The stretch of the target that the binder covers is mostly greasy, with charged residues along one side and a polar loop at the far edge. The target is the ascorbate-specific IIB component of the PTS system from Entomoplasmatales, part of a bacterial machinery that phosphorylates sugars as it imports them. The binder is a 90-residue minibinder. Every structure described here, and every gain, loss or tie, is a computational estimate and not a laboratory measurement.

Target sequence: MKFVAVCGQGLGSSLIIEMSIRDILISMGRDDIEVEHTNLNSFNNGDPSIDAVICGIDLADSIDFENKIVLNNLLDKEEIEEKLSEFFKENAM

Starting binder sequence: GPPPRVVTPTFSREEMLRKLFGTFPNAEYDEEEGRYILDARGQEMVVDGELYRIRNLYAEIEPLPNDPNRYIIRLIIYLIPADAPDDAQQ

Predicted structure:
Amino acid sequence: MKFVAVCGQGLGSSLIIEMSIRDILISMGRDDIEVEHTNLNSFNNGDPSIDAVICGIDLADSIDFENKIVLNNLLDKEEIEEKLSEFFKENAM
Amino acid sequence: GPPPRVVTPTFSREEMLRKLFGTFPNAEYDEEEGRYILDARGQEMVVDGELYRIRNLYAEIEPLPNDPNRYIIRLIIYLIPADAPDDAQQ
């Protein structure tokens, strides 16, 4: 299972988001989920290996992907955990 | 000014080389401050529902006390509002 953190430009901001998400997934007992990072220009919405995309509210409408986890604060561990928990419930994971 | 935002992932040596230094191949070590300078200036992040730009990004890297092949990385992130003027302060 693979999640991809997407930012608009560059790879530094998406790496920061990836790191935060990875730490939270581990704390939730989901170290089975791989997390990668990319920017919007490099994102491949047709990649069948991607199970969810994580992005800020600034990019939600720009990313054509069904399973999106949209964040208001990319550095807020409590929000990230809450949104990941909701995603797992809604998708029977 | 406002305090920086901090994220503290842990990596094996291999993960650190691949993910951190693979993303920032031109990272430079600041001997005086004891941290790496990572080039992410101008890249955007949403924080508290608002868009920000990275002004500075640093990494402090320390080995874990009980595992010499694993590291804790303190990513130190200075943000300015995305609509702020591009000033000379670095």
């Amino acid at each position: 299972m693979k999640f991809v953190a997407v930012c608009g430009q560059g790879l530094g901001s998406s790496l920061i988001i990836e790191m935060s998400i990875r730490d939270i997934l581990i704390s939730m007992g989901r170290d089975d989920i791989e997390v990668e990072h990319t920017n919007l220009n490099s994102f491949n919405n047709g990649d069948p290996s991607i199970d969810a995309v994580i992005c800020g509210i600034d990019l939600a409408d720009s990313i054509d992907f069904e399973n999106k986890i949209v964040l208001n604060n990319l550095l807020d561990k409590e929000e990230i955990e809450e949104k990941l928990s909701e995603f797992f419930k809604e998708n029977a994971m | 000014g406002p305090p920086p935002r901090v994220v503290t992932p842990t990596f094996s040596r291999e993960e650190m080389l691949r993910k951190l230094f693979g993303t920032f191949p031109n990272a430079e070590y600041d001997e005086e401050e004891g941290r790496y300078i990572l080039d992410a200036r101008g890249q955007e992040m949403v924080v508290d529902g608002e868009l920000y730009r990275i002004r500075n990004l640093y990494a402090e890297i320390e080995p874990l006390p009980n595992d010499p092949n694993r590291y804790i990385i303190r990513l130190i992130i200075y943000l300015i509002p995305a609509d702020a003027p591009d000033d000379a302060q670095q």

On the target, one helix supplies Leu11, Leu15, Ile16 and Met19 as a greasy strip, with Glu18, Arg22 and Asp23 providing charge beside it. Leu74 and Leu75 extend the greasy area, and Gly10, Asp58, Asn72 and Asn73 sit in the surrounding loops. In the starting model, the binder laid strand 1 and helix 1 along the target's helix, while strand 4 ran past the loops, pairing its backbone with Leu74 through Val46. This design was the first current lead, and each variant was built on whichever lead stood at the time.

The first variant carried the mutation Val46 to Tyr. Val46, in the binder's strand 4, packed on the target's Gly56, Ile57, Asp58, Asn72 and Leu74, and its backbone hydrogen-bonded with that of Leu74. Relative to the current lead, Val46 to Tyr was predicted to bind about the same, so the lead did not change. Tyr46 kept the backbone pairing and most of the packing, but its side chain no longer packed on Leu74, and the binder's Met45 lost that leucine too. The larger aromatic ring may have made up for the lost contacts elsewhere.

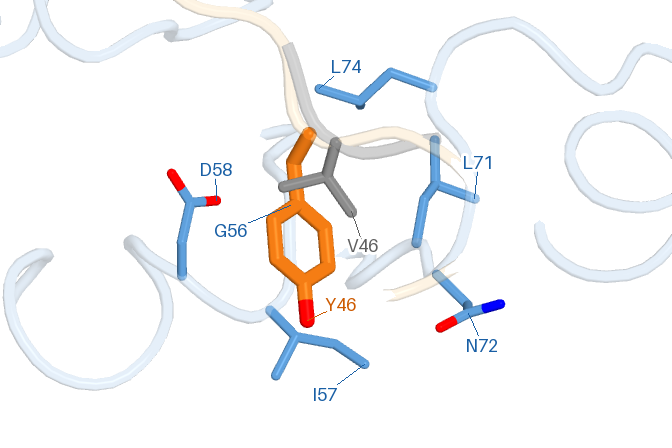
Close-up of Val46 to Tyr, with the old side chain in gray, the new one in orange and target residues including Ile57, Asp58, Asn72 and Leu74 in blue. Throughout, dashed lines are the polar contacts of just the one model drawn; the text follows the consensus of the predictions, so the two can differ.

Next came Lys19 to Gln, in the binder's helix 1. Lys19 lay against the target's Glu18 and formed a salt bridge with it. From what the model says, Lys19 to Gln likely had no real effect on binding, and the lead stayed in place. Gln19 sat only loosely among Leu15, Glu18 and Arg22. Being uncharged, it could not replace the salt bridge, and the hydrogen bond from Thr10's backbone to the target's Arg22 also disappeared. The near tie suggests that this charge pair was worth little in that setting.

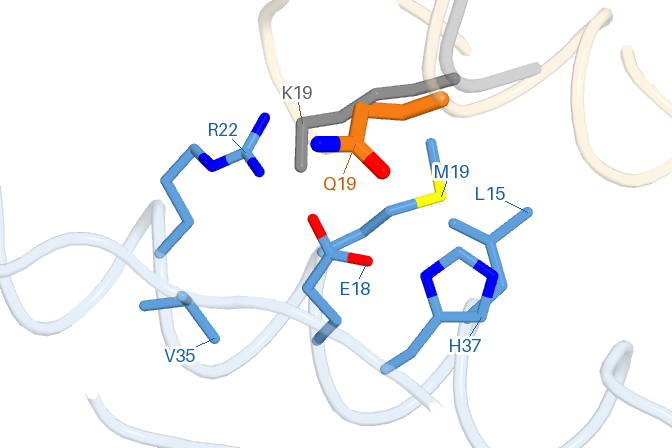
Close-up of Lys19 to Gln, with target residues Leu15, Glu18, Met19 and Arg22 among those drawn.

The following variant combined Val7 to Gln in strand 1, Leu20 to Glu in helix 1 and Leu79 to Pro in strand 6. All three old side chains made only slight contact: Val7 with the target's Ile16, Ser20 and Leu75, Leu20 with Leu15, and Leu79 with Leu75. For the binder carrying these mutations, association with the target was predicted to be strongly disfavored relative to the current lead, which was kept. The model offered no binding pose reliable enough to read new contacts from. Putting polar and charged groups near a greasy surface is a plausible cause, but the three mutations cannot be told apart.

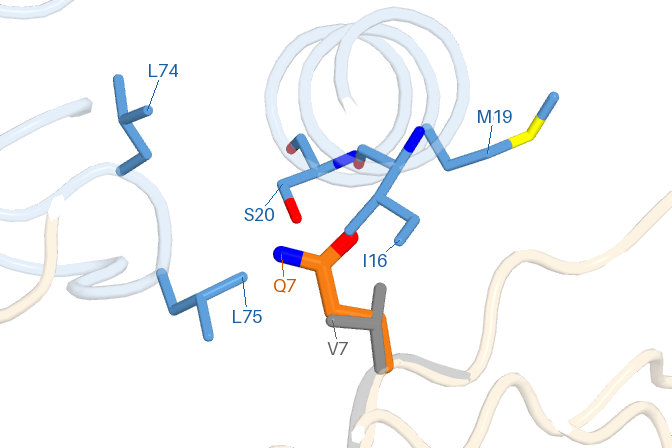
Close-up of Val7 to Gln, the variant laid onto the earlier design's pose, with target residues Ile16, Met19, Ser20, Leu74 and Leu75 drawn.

Gln43 to Glu, in strand 4, was then paired with Arg55 to Leu, in strand 5. Gln43 packed on the target's Gly10, and its side chain hydrogen-bonded to the backbone of Gly12 and Ser13. Arg55 had no steady contact with the target. Following the two mutations, predicted binding to the target was plainly enhanced, and this variant became the current lead. Glu43 reached the backbone of Leu11 as well as Gly12 and Ser13, added a hydrogen bond to Ser13 itself, and packed on Gln9, Gly10 and Gly12. A negatively charged side chain may suit this polar turn better than a neutral one. Leu55 still touched nothing steadily, though its share in the gain was not tested separately.

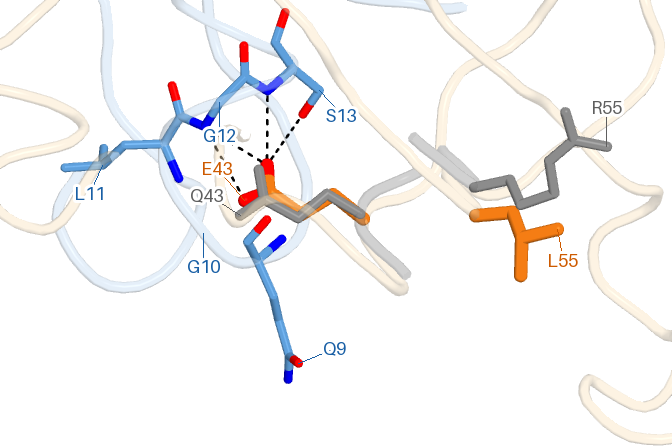
Close-up of Gln43 to Glu with Arg55 to Leu, with target residues Gln9, Gly10, Leu11, Gly12 and Ser13 drawn.

Three mutations came together next: Pro9 to Leu in strand 1, and Glu33 to Arg and Gln89 to Glu in loops. Pro9 packed on the target's Met19, while Glu33 and Gln89 had no steady contact. In this variant, the modelled interaction with the target was strengthened by a large margin, and it took over as the current lead. Leu9 packed on the target's Leu75. Beside it, Thr10's backbone gained a hydrogen bond to Lys77, and Phe11 moved off Arg22 to pack on Ser20 and Asp23. Leucine's greasy side chain is a natural partner for Leu75, which may be part of the reason. The loop mutations made no steady contact, but they were not isolated either.

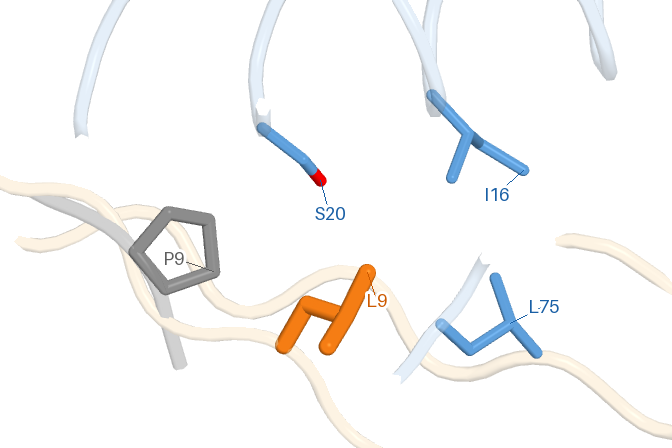
Close-up of Pro9 to Leu, the old binder laid onto the new pose, with target residues Ile16, Ser20 and Leu75 drawn.

The next variant joined Arg13 to Pro, in helix 1, with Ile77 to Asn, in strand 6. Arg13 held a salt bridge with the target's Asp23 and packed on Ile26; Ile77 packed on the target's Ile16 and Leu75. The binder bearing both mutations was predicted to underperform the current lead, which was retained. Pro13 only grazed Ile26, and Asn77 made slight contact where isoleucine had packed. Phe11 also came away from Met19 and Ser20. Losing a charge pair and a greasy contact together fits the drop, but the two losses cannot be weighed separately.

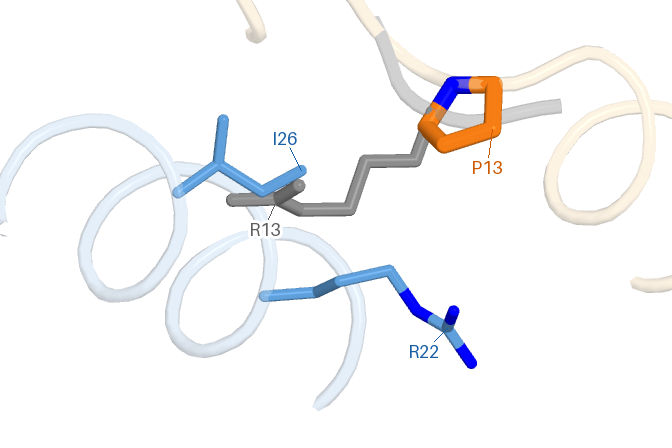
Close-up of Arg13 to Pro, the old binder laid onto the new pose, with target residues Arg22 and Ile26 drawn.

Leu9 to Phe was then combined with Leu57 to Ser, in strand 5. Leu9 packed on the target's Leu75, and Leu57 on its Ile16. Relative to the current lead, the pair was predicted to bind far worse, and the lead held. Phe9 turned to Met19, Phe11 lost Ser20 and Asp23, and Ser57 had no steady contact at all. Serine is small and polar, so it probably left Ile16 poorly covered, though this variant alone cannot say how much of the loss belonged to position 9.

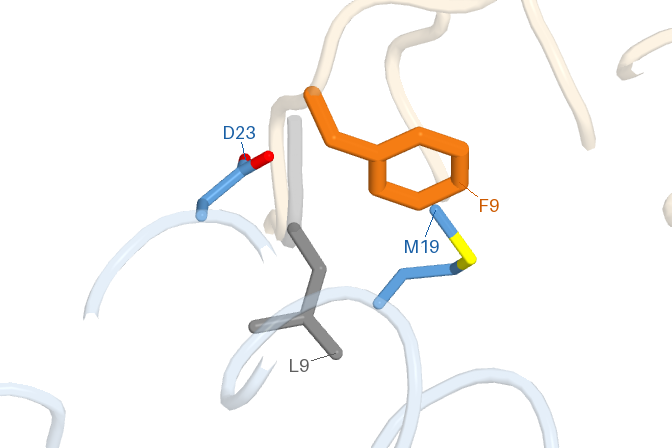
Close-up of Leu9 to Phe, the old binder laid onto the new pose, with target residues Met19 and Asp23 drawn.

Another helix 1 pair followed: Arg13 to Tyr and Leu20 to Glu. Arg13 again started from its salt bridge with the target's Asp23 and its packing on Ile26, and Leu20 from a light touch on Leu15. From what the model says, this pair likely diminished binding severely, so it was not carried forward. Once more there was no dependable pose to show where the new side chains went. Tyrosine lacks the positive charge that had faced Asp23, which may have contributed, as may the new glutamate near Leu15.

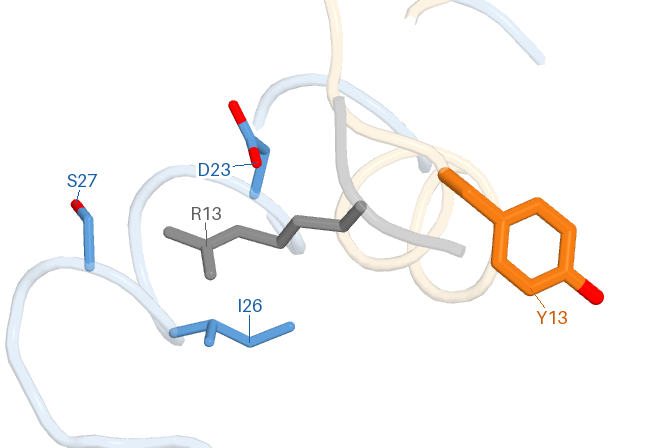
Close-up of Arg13 to Tyr, the variant laid onto the earlier design's pose, with target residues Asp23, Ile26 and Ser27 drawn.

Met16 to Val, in helix 1, was tried with Val47 to Ser, in strand 4. Met16 packed on the target's Met19, Arg22 and Asp23, and Val47 on its Leu75. For the binder carrying both, association with the target was predicted to be on par with the current lead, which stayed unchanged. Val16 kept only Met19. Ser47 gave up Leu75 but hydrogen-bonded to Asn73, and Arg13 added a hydrogen bond to the backbone of Met19. These new polar contacts may have offset the lost packing.

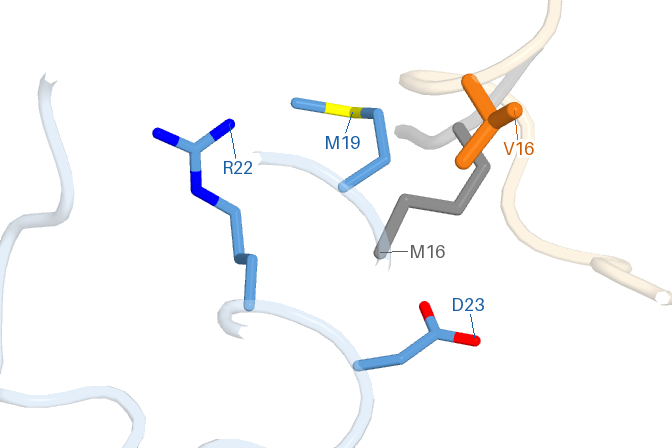
Close-up of Met16 to Val, with target residues Met19, Arg22 and Asp23 drawn.

Phe11 to Tyr, in strand 1, came with Ala40 to Pro, in a loop. Phe11 packed on the target's Met19, Ser20 and Asp23, and Ala40 brushed Gly12. Following these mutations, predicted binding to the target was essentially unaltered, and the lead remained. Tyr11 shifted to pack on Asp23, Ile26 and Ser27, with its backbone hydrogen-bonded to Asp23, while Pro40 lost touch with the target. Arg13 lost both its salt bridge with Asp23 and its packing on Ile26. Tyrosine is still aromatic, and its new contacts may have balanced those losses.

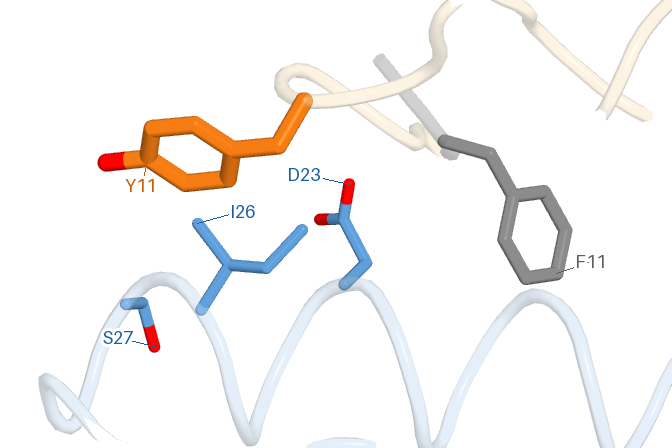
Close-up of Phe11 to Tyr, the old binder laid onto the new pose, with target residues Asp23, Ile26 and Ser27 drawn.

Leu9 to Phe was then tested by itself, again replacing a leucine that packed on the target's Leu75. In this variant, the interaction with the target was predicted to be weakened, and the lead was kept. Phe9 packed on Ile16, Met19 and Ser20, so it did not lack partners. However, Val7 lost Leu75 and Phe11 lost Ser20. The bulkier ring may have crowded its neighbors on strand 1. With no other mutation present, the model's preference for leucine over phenylalanine here is clear.

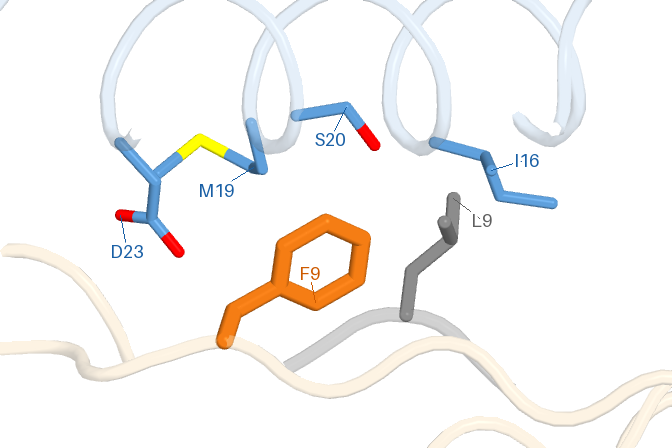
Close-up of Leu9 to Phe, the old binder laid onto the new pose, with target residues Ile16, Met19, Ser20 and Asp23 drawn.

The next variant held Phe24 to Met and Ala40 to Leu, both in loops, and Ile54 to Gln, in strand 5. Phe24 packed on the target's Gly12 and Leu15, while Ala40 and Ile54 made slight contact with Gly12 and Ile16. The binder bearing all three was predicted to underperform the current lead, which stood. Met24 kept only a faint touch on Leu15. Leu40 did pack on Gly12, but Thr23 lost Leu11, and Met45 lost Ile16 and Ile17. The loss of phenylalanine's broad aromatic surface may matter most, though nothing here isolates it.

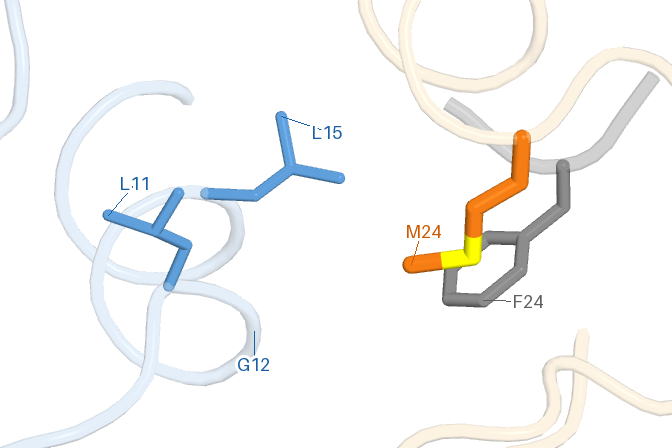
Close-up of Phe24 to Met, with target residues Leu11, Gly12 and Leu15 drawn.

A single mutation followed, Arg5 to Gln, at the start of strand 1. In the current lead, Arg5 had no steady contact with the target. Relative to that lead, Arg5 to Gln was predicted to bind better, by a plain margin, and it became the current lead. Gln5 packed on the target's Leu75, and Leu9 now reached Met19 and Ser20. The backbone hydrogen bond to Lys77 passed from Thr10 to Thr8. Similar shifts in strand 1 had appeared in variants that did not improve, so they are not a sufficient explanation. An uncharged side chain may simply rest more easily against a leucine.

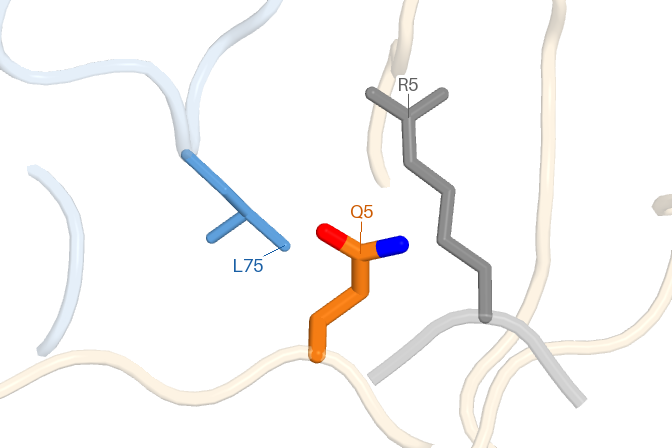
Close-up of Arg5 to Gln, the old binder laid onto the new pose, with target residue Leu75 drawn.

Phe11 to Tyr returned, this time with Val46 to Ile. Phe11 now packed on the target's Met19, and Val46 on Ile57, Asp58 and Leu74, with its backbone paired to Leu74. From what the model says, the combination likely diminished binding by a large margin, leaving the lead as it was. Tyr11 hydrogen-bonded to Glu18 and packed on Met19 and Arg22. Ile46 kept the backbone pairing but packed on Asn72 instead of Leu74. Lys19 also came near Arg22, a like charge. These changes look too modest to explain so large a fall.

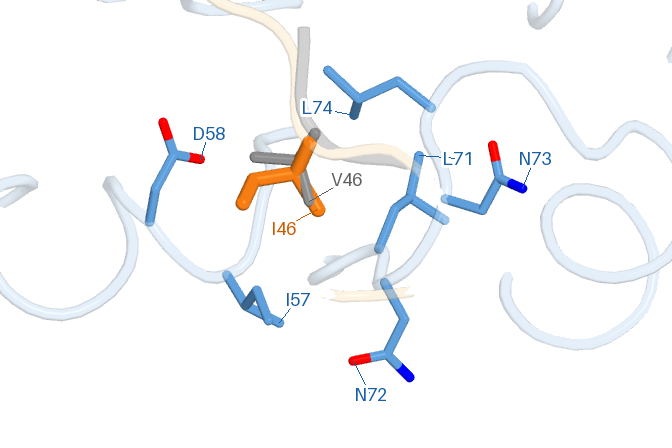
Close-up of Val46 to Ile, with target residues including Ile57, Asp58, Asn72 and Leu74 drawn.

Leu51 to Met, in strand 5, was tested alone. Leu51 packed on the target's Asp58. For the binder carrying Leu51 to Met, association with the target was predicted to be on par with the current lead, which did not change. Met51 packed on the same aspartate, and two greasy side chains of similar size would be expected to behave alike here.

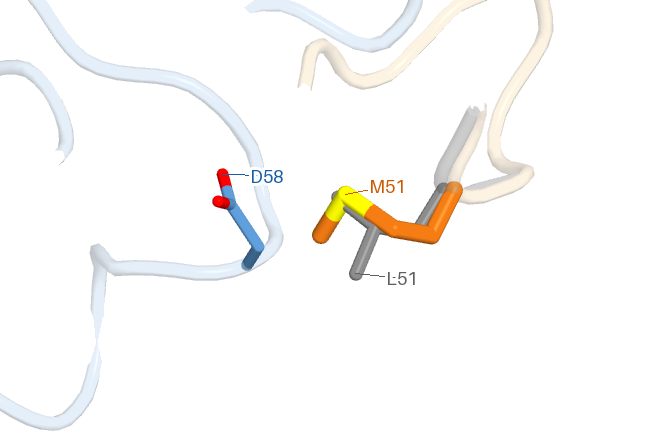
Close-up of Leu51 to Met, with target residue Asp58 drawn.

Asp48 to Tyr, in a loop, was paired with Ile77 to Leu, in strand 6. Asp48 shared a backbone hydrogen bond with the target's Asn72 and had another hydrogen bond to Asn73; Ile77 packed on Leu75. Following both mutations, predicted binding to the target was about unaltered, and the lead stayed. Tyr48 made only slight contact with the two asparagines, while Leu77 still packed on Leu75. Swapping one greasy side chain for another probably cost little at position 77, and the lost loop hydrogen bonds did not show up as a penalty.

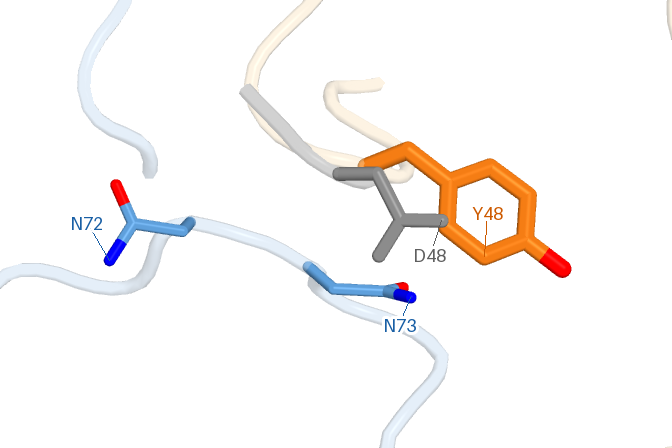
Close-up of Asp48 to Tyr, with target residues Asn72 and Asn73 drawn.

Another variant brought together Val7 to Leu, Lys19 to Leu and Val46 to Ser. Val7 packed on the target's Leu75. Lys19 packed on Leu15 and held its salt bridge with Glu18. Val46 packed on Ile57, Asp58 and Leu74 beside its backbone pairing. In this variant, the interaction with the target was predicted to be weakened severely, and the lead was not replaced. Leu7 moved to Lys77, Leu19 kept Leu15 but not the salt bridge, and Ser46 hydrogen-bonded to Asp58 while losing Ile57. Less greasy cover from position 46 may have contributed, but the three effects remain tangled.

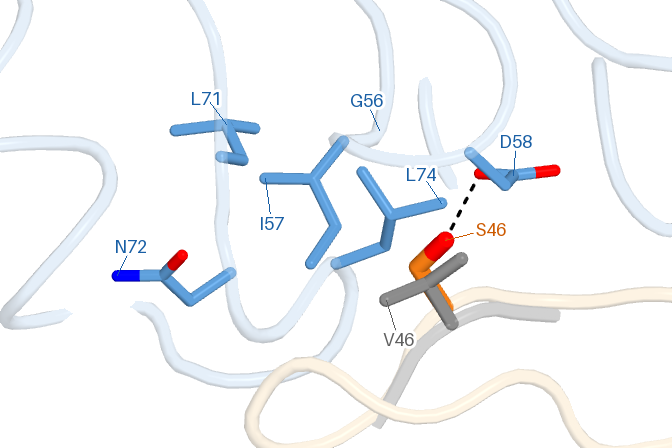
Close-up of Val46 to Ser, with target residues including Ile57, Asp58, Asn72 and Leu74 drawn.

The overall best was therefore the Arg5 to Gln variant, which also carried Gln43 to Glu, Arg55 to Leu, Pro9 to Leu, Glu33 to Arg and Gln89 to Glu. It was predicted to bind far better than the starting design.

Best binder sequence: GPPPQVVTLTFSREEMLRKLFGTFPNAEYDEERGRYILDARGEEMVVDGELYRILNLYAEIEPLPNDPNRYIIRLIIYLIPADAPDDAEQ

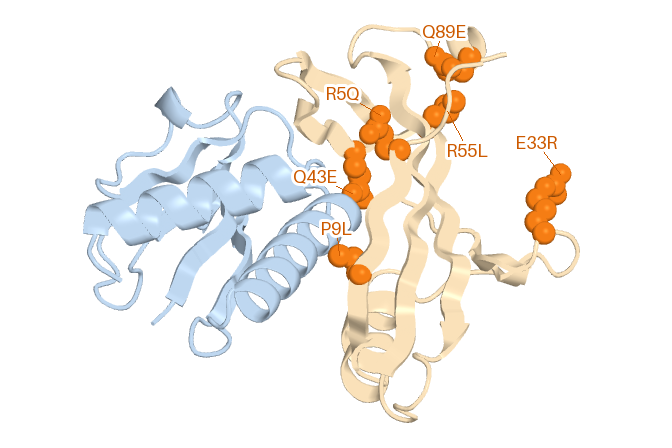
The whole final complex, with the target in pale blue, the binder in pale orange and the side chains that differ from the start as orange spheres.

What this target wants, as far as the predictions go, is a greasy face that fits closely, framed by a few well-placed polar groups. On strand 1, they favored glutamine over arginine at position 5 and leucine over phenylalanine at position 9, both shown by single mutations. On strand 4, they favored glutamate at position 43, where it can hydrogen-bond around the target's Gly12 and Ser13, though that gain arrived together with Arg55 to Leu.

The greasy contacts on the target's Ile16 and Leu75 seemed worth protecting. Serine at position 57 and asparagine at 77 both appeared in variants predicted to be weaker, whereas leucine at 77 was tolerated. Methionine was predicted to serve as well as leucine at 51. Phe24 is best left alone until its replacement has been tested singly. At position 46, tyrosine was neutral in the starting design, while isoleucine and serine appeared only in combinations that fell far behind, so valine is the cautious choice. Phe11 is similar: tyrosine there tied once and lost badly once in the predictions, each time with a partner mutation.

Among the charged positions, both replacements of Arg13, which can face the target's Asp23, came in losing pairs. Lys19 looked replaceable by glutamine early on, but leucine there belonged to a failed combination. The predictions advise most firmly against glutamate at position 20, which was present in two variants that lost any dependable pose, although never on its own.